Recognition of a bacterial hydrolase by a nanobody

A phenylalanine on a loop just beyond a helix marked one side of the binding site on the target, an ADP-ribosyl-(dinitrogen reductase) hydrolase from Pseudomonadota. The site also took in the helix, the N-terminus and several strand residues. All structures and outcomes here were computed, and none was tested by experiment.

Target sequence: MKNLITSQSVLDHIWEKHQLRRVDVEECFLNHFESKYIEDDRTKNKTNPPTYWFISENHQSVRLKVACVFKDGHVYLKTAYPPNEVELSIYNNSK

Starting nanobody: QVQLQESGGGLVQPGGSLRLSCAASGRTFSRYNPSWFRQAPGKEREFVAVAFWFEGITFYADSVQGRFTVSRDDAKNTVYLQMNSLKPEDTAVYYCAIRALDSNGRPVDYWGQGTQVTVSS

Computed backbone of the complex, before any changes:
């Protein structure tokens, strides 16, 4: 997935903290249902361009939150990790 | 229920081009990410391309990047795969698919019947 941009610092972070690799993120995009993305619009976390997140699974059925920025036909990975119950509730109850 | 029907497959020489179409009925593509997959004889089905509803984002398998273009026409409820610079290793049955929710809110995959693409001299 050439349009998925992952910096080495982001890849190192998700590996060190969560034992996740780029392929886990790619699989989350492939498994994403109904194109639901939630904007992270909390005042302290607001970005330009906006950060969006969604919940999906890798091919091992591990549930993952993926946070990214969309710009000029590319997707910039910000982070990925297993979601907590609050994040799951927000995601499941959003449109 | 959604029904997916691929068309546009055929026999083509290396370096040639084909355009596949996938028409949907029963549901619209408007909130879905229609995808193309392929399966060569004796191999597992593999991802080719996806046309995301959100932000017009497209993703491609590394093996087709730069040669294939996925697009969608939501008004016609159709997704396309333009295949250029075809190689013998592109020979496969090509499927379109969507991942959706059933009436109980559970994930379900809908697949077309497939269209054969053969790249051979």
């Amino acid at each position: 997935m050439k349009n998925l941009i992952t910096s080495q610092s982001v890849l190192d972070h998700i590996w060190e903290k969560h034992q996740l690799r780029r392929v886990d993120v790619e699989e989350c995009f492939l498994n994403h249902f109904e194109s639901k993305y939630i904007e992270d619009d909390r005042t302290k976390n607001k970005t330009n361009p906006p950060t969006y997140w969604f919940i999906s699974e890798n091919h091992q059925s591990v549930r993952l939150k993926v946070a990214c920025v969309f710009k000029d036909g590319h997707v910039y990975l910000k982070t990925a990790y297993p979601p907590n119950e609050v994040e799951l509730s927000i995601y499941n109850n959003s449109k | 229920q959604v029904q997916l029907q691929e068309s546009g497959g055929g026999l083509v020489q290396p370096g040639g081009s084909l355009r596949l179409s996938c028409a949907a009925s029963g549901r619209t593509f408007s909130r879905y990410n229609p995808s193309w997959f392929r399966q060569a004889p004796g191999k597992e089905r593999e991802f080719v391309a996806v046309a995301f509803w959100f932000e017009g984002i497209t993703f491609y398998a590394d093996s087709v990047q730069g040669r294939f273009t996925v697009s969608r026409d939501d008004a016609k409820n159709t997704v396309y795969l333009q295949m250029n610079s075809l190689k013998p290793e592109d020979t496969a049955v090509y499927y379109c698919a969507i991942r959706a929710l059933d009436s109980n809110g559970r994930p379900v995959d809908y697949w077309g019947q497939g269209t054969q693409v053969t790249v051979s001299s």

Residues were numbered sequentially along each chain, without an antibody numbering scheme. The binder's CDR2 lay against the target's strands, helix and N-terminus, CDR1 met the target's E34 and S35, and CDR3 met its N31, F33 and E34. Every mutation was made in the binder, and each mutant was compared with the baseline, the best design up to that point.

1. F52K, in CDR2, presumably made the binder far superior to the starting design. The phenylalanine had only rested against the target's helical F29. Lysine kept that contact and added a hydrogen bond to the F29 backbone, probably because it carries a donor at the end of a flexible hydrocarbon chain. Backbone hydrogen bonds also appeared from binder R31 to target S35 and between binder Y60 and target M1. This mutant became the baseline.

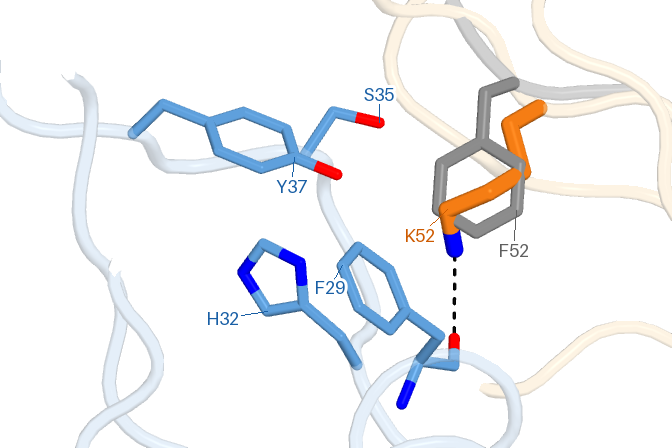
F52K beside target F29, H32, S35 and Y37, with the old side chain gray, the new one orange and the target's residues blue. These views use one predicted model apiece and draw its polar contacts as dashes; the description keeps to bonds found in a majority of the models.

2. The mutant combining F59V in CDR2 with R99L in CDR3 was predicted to bind far less tightly than the baseline, and could not be placed reliably on the target. F59 had touched the target's M1, N3, L4, F29 and V75, while R99 had hydrogen-bonded to its N31 and lain against its F33. Valine offers less surface and leucine has no side-chain donor, so either could have been responsible. Both were discarded.

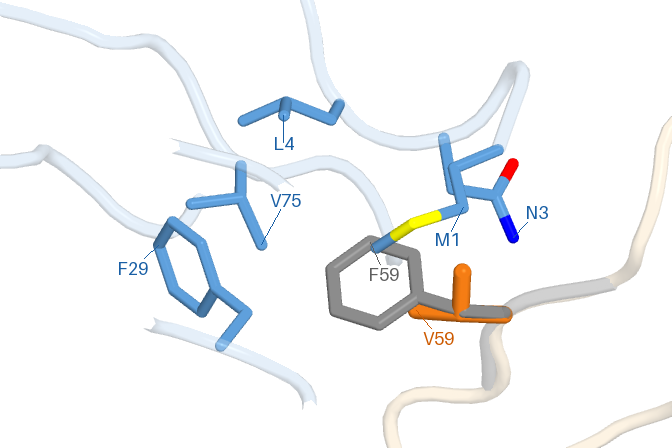
F59V, laid onto the earlier design's pose, with target M1, N3, L4, F29 and V75.

3. P107V, in CDR3, stabilized the modelled complex. Proline and valine both leaned on the target's F33, so the contacts did not explain the gain. The branched side chain may have fitted the ring better, or removing proline may have relaxed the loop. The baseline now carried F52K and P107V.

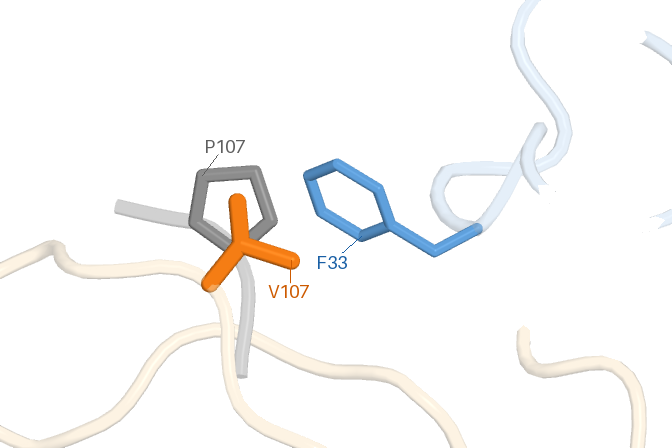
P107V beside target F33.

4. E55R, in CDR2, left the binder about level with the baseline in predicted binding. Glutamate had lain against the target's F70, and arginine did likewise while adding a hydrogen bond to the target's Y52. Neither the charge reversal nor the extra bond brought a net benefit, suggesting that the hydrocarbon stem common to both residues mattered more. E55 was retained.

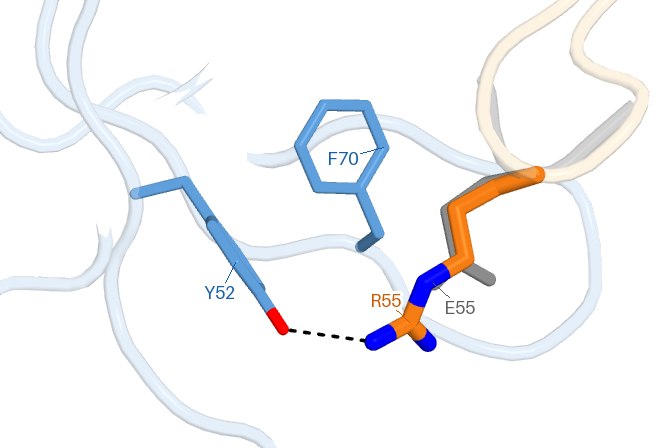
E55R with target Y52 and F70.

5. With R31Q in CDR1 and I57W in CDR2, the complex was expected to be far weaker, and no dependable binding mode emerged. R31 had made a backbone hydrogen bond to the target's S35, and I57 had fitted against its F70, G73 and V75. The bulky indole may have crowded that surface, but the two mutations were not separated, and neither was kept.

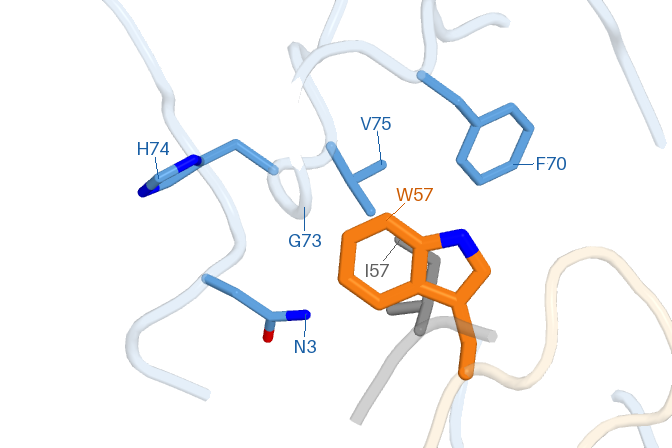
I57W with target N3, F70, G73, H74 and V75.

6. R31V together with R99Y greatly destabilized the predicted complex, leaving its geometry uncertain. The mutant replaced one arginine at the target's S35 and another at its N31 and F33. Tyrosine can stack on a ring but lacks arginine's charge and flexibility, and valine could have altered the CDR1 backbone. The loss could not be assigned to either, and the baseline stood.

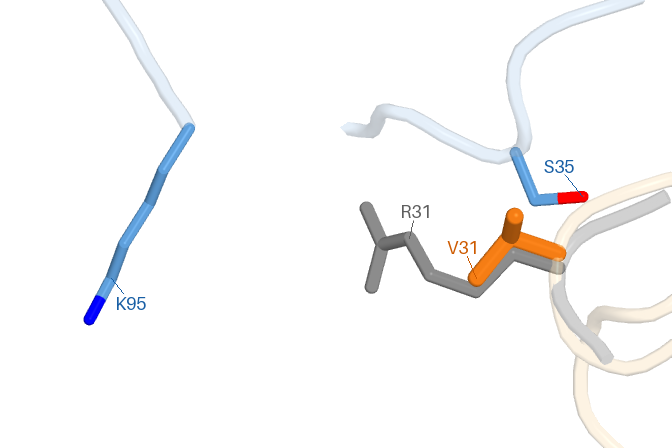
R31V, laid onto the earlier design's pose, with target S35 and K95.

7. F59Y presumably made the binder far inferior to the baseline, and the model no longer settled on an orientation. The only addition was a hydroxyl on the ring that had nestled among the target's M1, N3, L4, F29 and V75. This largely nonpolar patch probably lacked either room or a partner for it. F59 stayed.

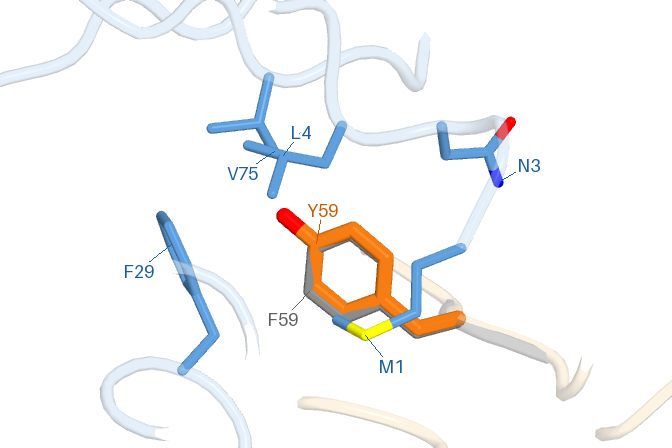
F59Y, laid onto the earlier design's pose, with target M1, N3, L4, F29 and V75.

8. The F54Y mutant, altered in CDR2, was computed to bind far less tightly and had no trustworthy placement. F54 had sat against three target aromatics, Y37, Y52 and F70. Tyrosine preserved the ring, so its hydroxyl presumably clashed or was costly to strip of water. The mutation was dropped.

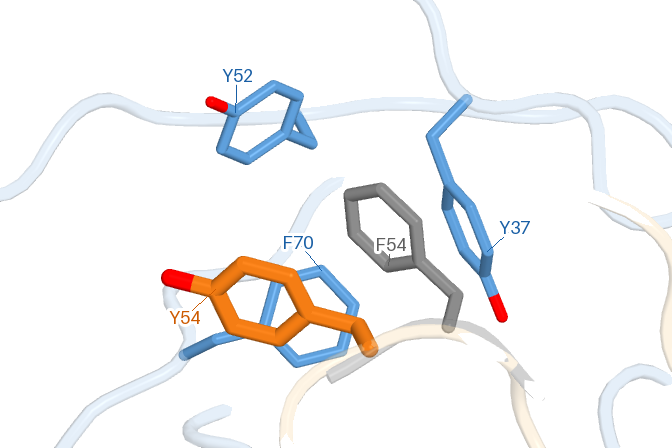
F54Y with target Y37, Y52 and F70.

9. R99E strongly destabilized the modelled complex, whose arrangement became unreliable. Arginine had offered hydrogen-bond donors toward the target's N31 and a long, flat-ended side chain to its F33. Glutamate is shorter, negative and only an acceptor, and probably served neither role. R99 was kept.

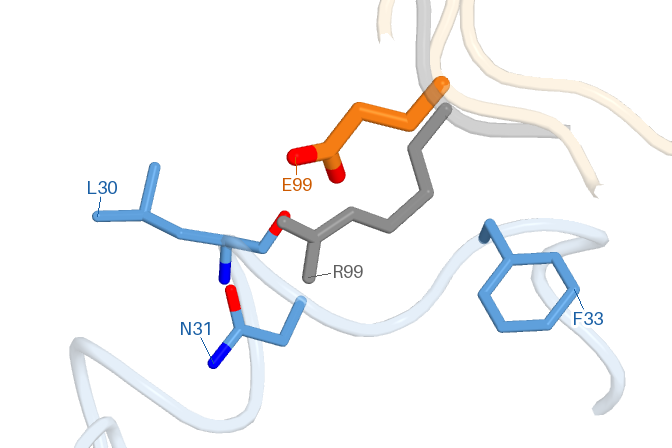
R99E with target L30, N31 and F33.

10. V107I gave a binder predicted to be on par with the baseline. Isoleucine touched the target's F33 just as valine had, and its extra carbon found no new partner. Either branched aliphatic residue appeared adequate, and valine remained.

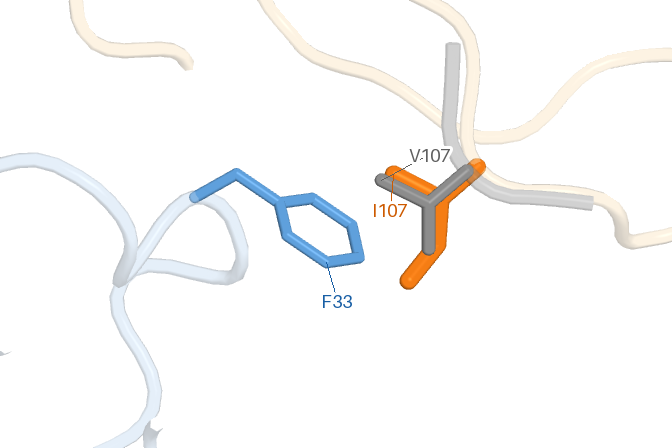
V107I beside target F33.

11. The R99H mutant was expected to bind less tightly than the baseline. Histidine still met the target's F33, but the hydrogen bond to N31 disappeared, as did the contact of binder L101 with F33. The ring seemed to preserve part of arginine's packing without its reach, consistent with a milder loss than glutamate had caused. It was not adopted.

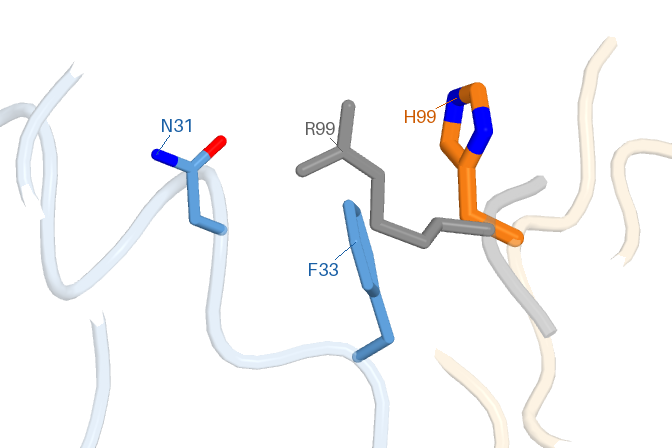
R99H with target N31 and F33.

12. E55G destabilized the computed complex and was set aside. Without a side chain, the position lost its contact with the target's F70 and made no other lasting one. This supported a packing role for the stem of glutamate or arginine, although glycine may also have loosened CDR2.

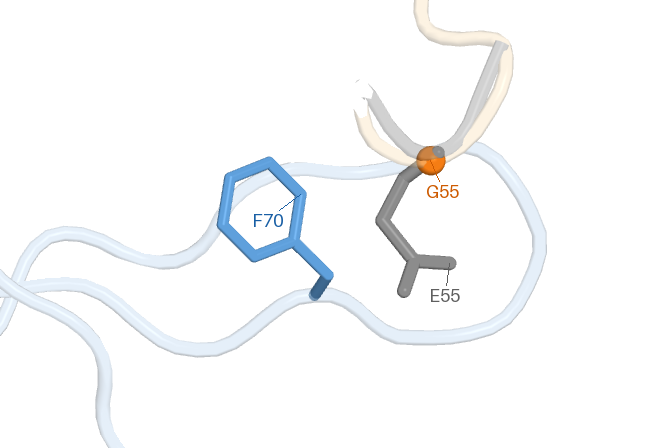
E55G beside target F70.

13. F54N presumably left the binder far inferior to the baseline, with no credible docked structure. A small polar amide replaced the ring that had contacted the target's Y37, Y52 and F70. It probably covered too little of this aromatic cluster, and the baseline was unchanged.

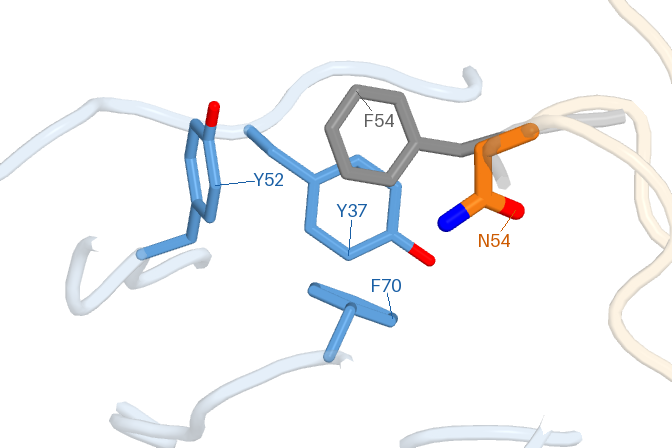
F54N, laid onto the earlier design's pose, with target Y37, Y52 and F70.

14. The complex with the F54M mutant was predicted to be far weaker, and its structure was again in doubt. Methionine is nonpolar and fairly large, yet it did not substitute for phenylalanine against the target's Y37, Y52 and F70. Hydrophobicity alone seemed insufficient where a flat, rigid ring had lain. F54 was retained.

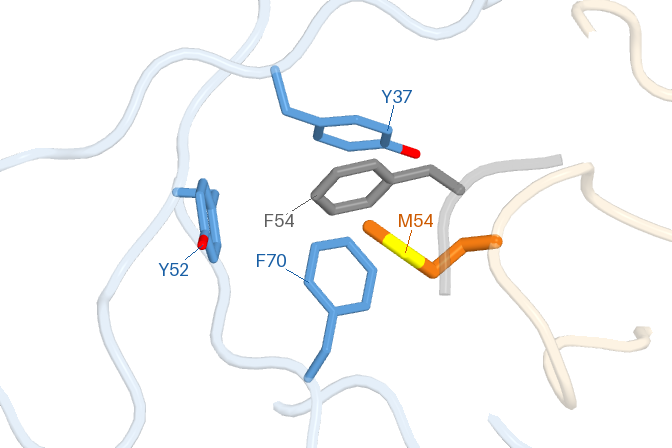
F54M with target Y37, Y52 and F70.

15. T58A, in CDR2, greatly destabilized the predicted complex and was rejected. Both threonine and alanine made a backbone hydrogen bond to the target's N3, so the contacts gave no explanation. Threonine favors extended backbone conformations and may have helped to hold neighboring I57 and F59 in place.

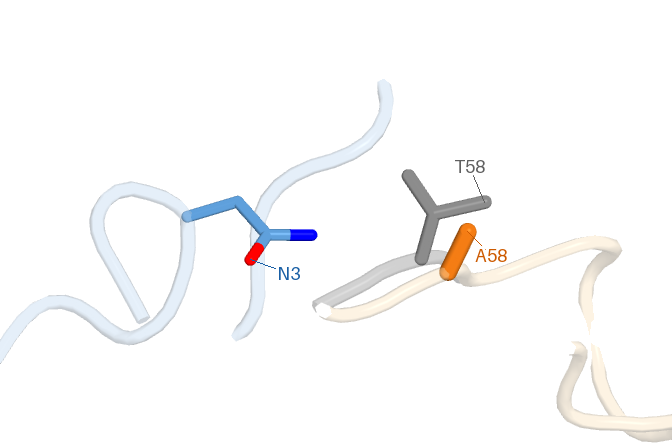
T58A beside target N3.

16. In predicted binding, E55D made the binder far inferior to the baseline, and its position on the target became unclear. Aspartate kept the charge but shortened the stem that had touched the target's F70. Since it fared worse than glycine, lost packing was unlikely to be the whole cause, and a carboxylate held near the backbone may have disturbed the loop or the interface. E55 stayed.

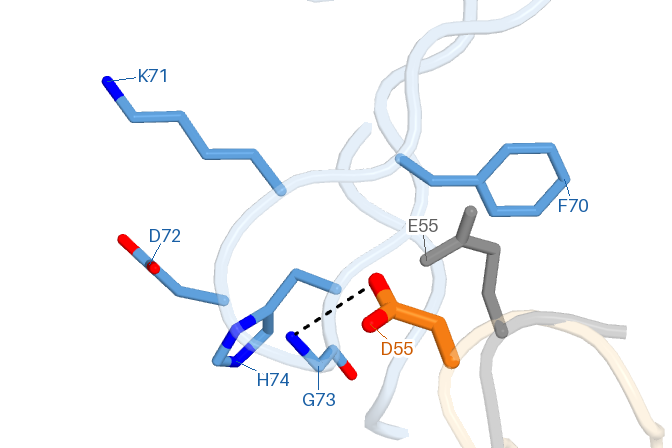
E55D with target F70, K71, D72, G73 and H74.

17. The F54R mutant was modelled as binding far less tightly, without a well-defined complex. Arginine can stack on aromatic rings, but here it would have brought a charge against the target's Y37, Y52 and F70. As with tyrosine, asparagine and methionine, the result pointed to a need for a flat, wholly nonpolar side chain. It was discarded.

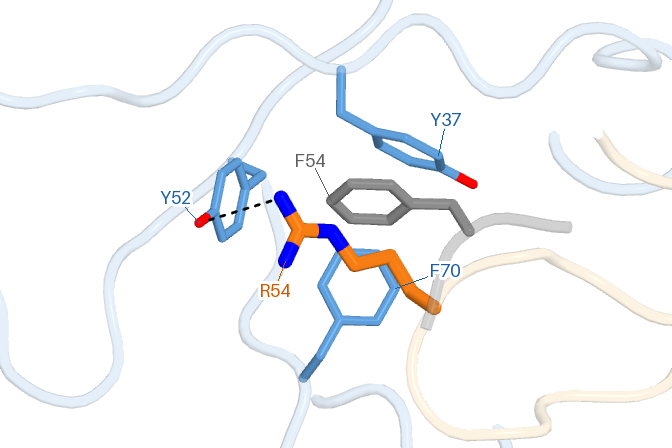
F54R with target Y37, Y52 and F70.

18. F29I together with Y32R, both in the binder's CDR1, stabilized the computed complex. Binder position 29 had no persistent target contact before or after, and position 32 only grazed the target's S35 in both forms. Binder N33 even lost its hydrogen bond to S35. The contacts did not account for the gain, which may have reflected a reshaped CDR1 and could not be credited to either mutation alone. Both were carried forward.

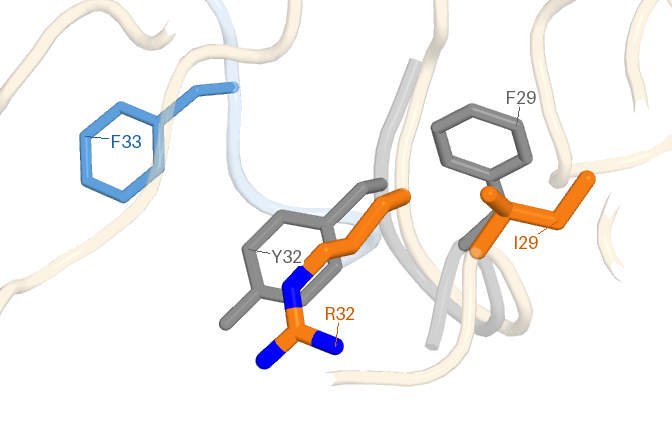
Y32R and F29I with target F33.

The best design thus carried F29I, Y32R, F52K and P107V. Its interface was modelled with confidence, and it was predicted to bind far better than the starting nanobody.

Final nanobody: QVQLQESGGGLVQPGGSLRLSCAASGRTISRRNPSWFRQAPGKEREFVAVAKWFEGITFYADSVQGRFTVSRDDAKNTVYLQMNSLKPEDTAVYYCAIRALDSNGRVVDYWGQGTQVTVSS

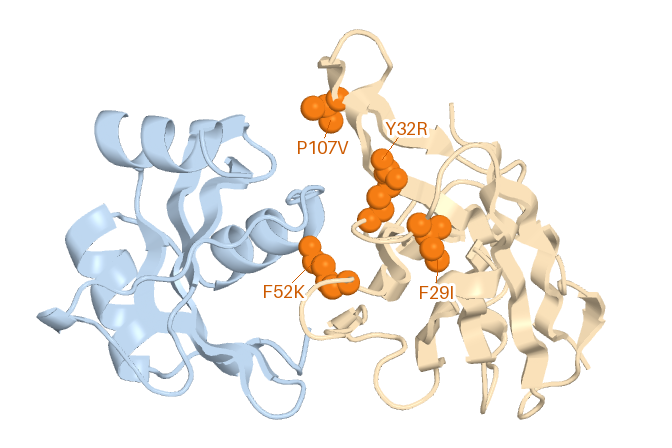
The whole final complex, with the target pale blue, the binder pale orange and the side chains that differ from the start as orange spheres.

The predictions favored an interface built on CDR2, with phenylalanine at binder position 54 against the target's Y37, Y52 and F70, and another at 59 against its N-terminal residues, F29 and V75. Lysine at binder position 52 brought the largest gain, and in the final model it hydrogen-bonded to the backbone of target F29 and H32. Threonine was preferred to alanine at 58, and a long side chain, glutamate or arginine, suited 55 beside target F70. Binder I57 also lay on F70 but was never varied alone.

Around the target's F33, the models favored arginine at binder position 99, although its bond to N31 was absent from the final structure, and valine or isoleucine at 107, with L101 completing the contact. In CDR1 they favored I29 and R32 as a pair. They argued against a hydroxyl on either CDR2 phenylalanine, a polar or flexible replacement at 54, glycine or aspartate at 55, and glutamate or histidine at 99.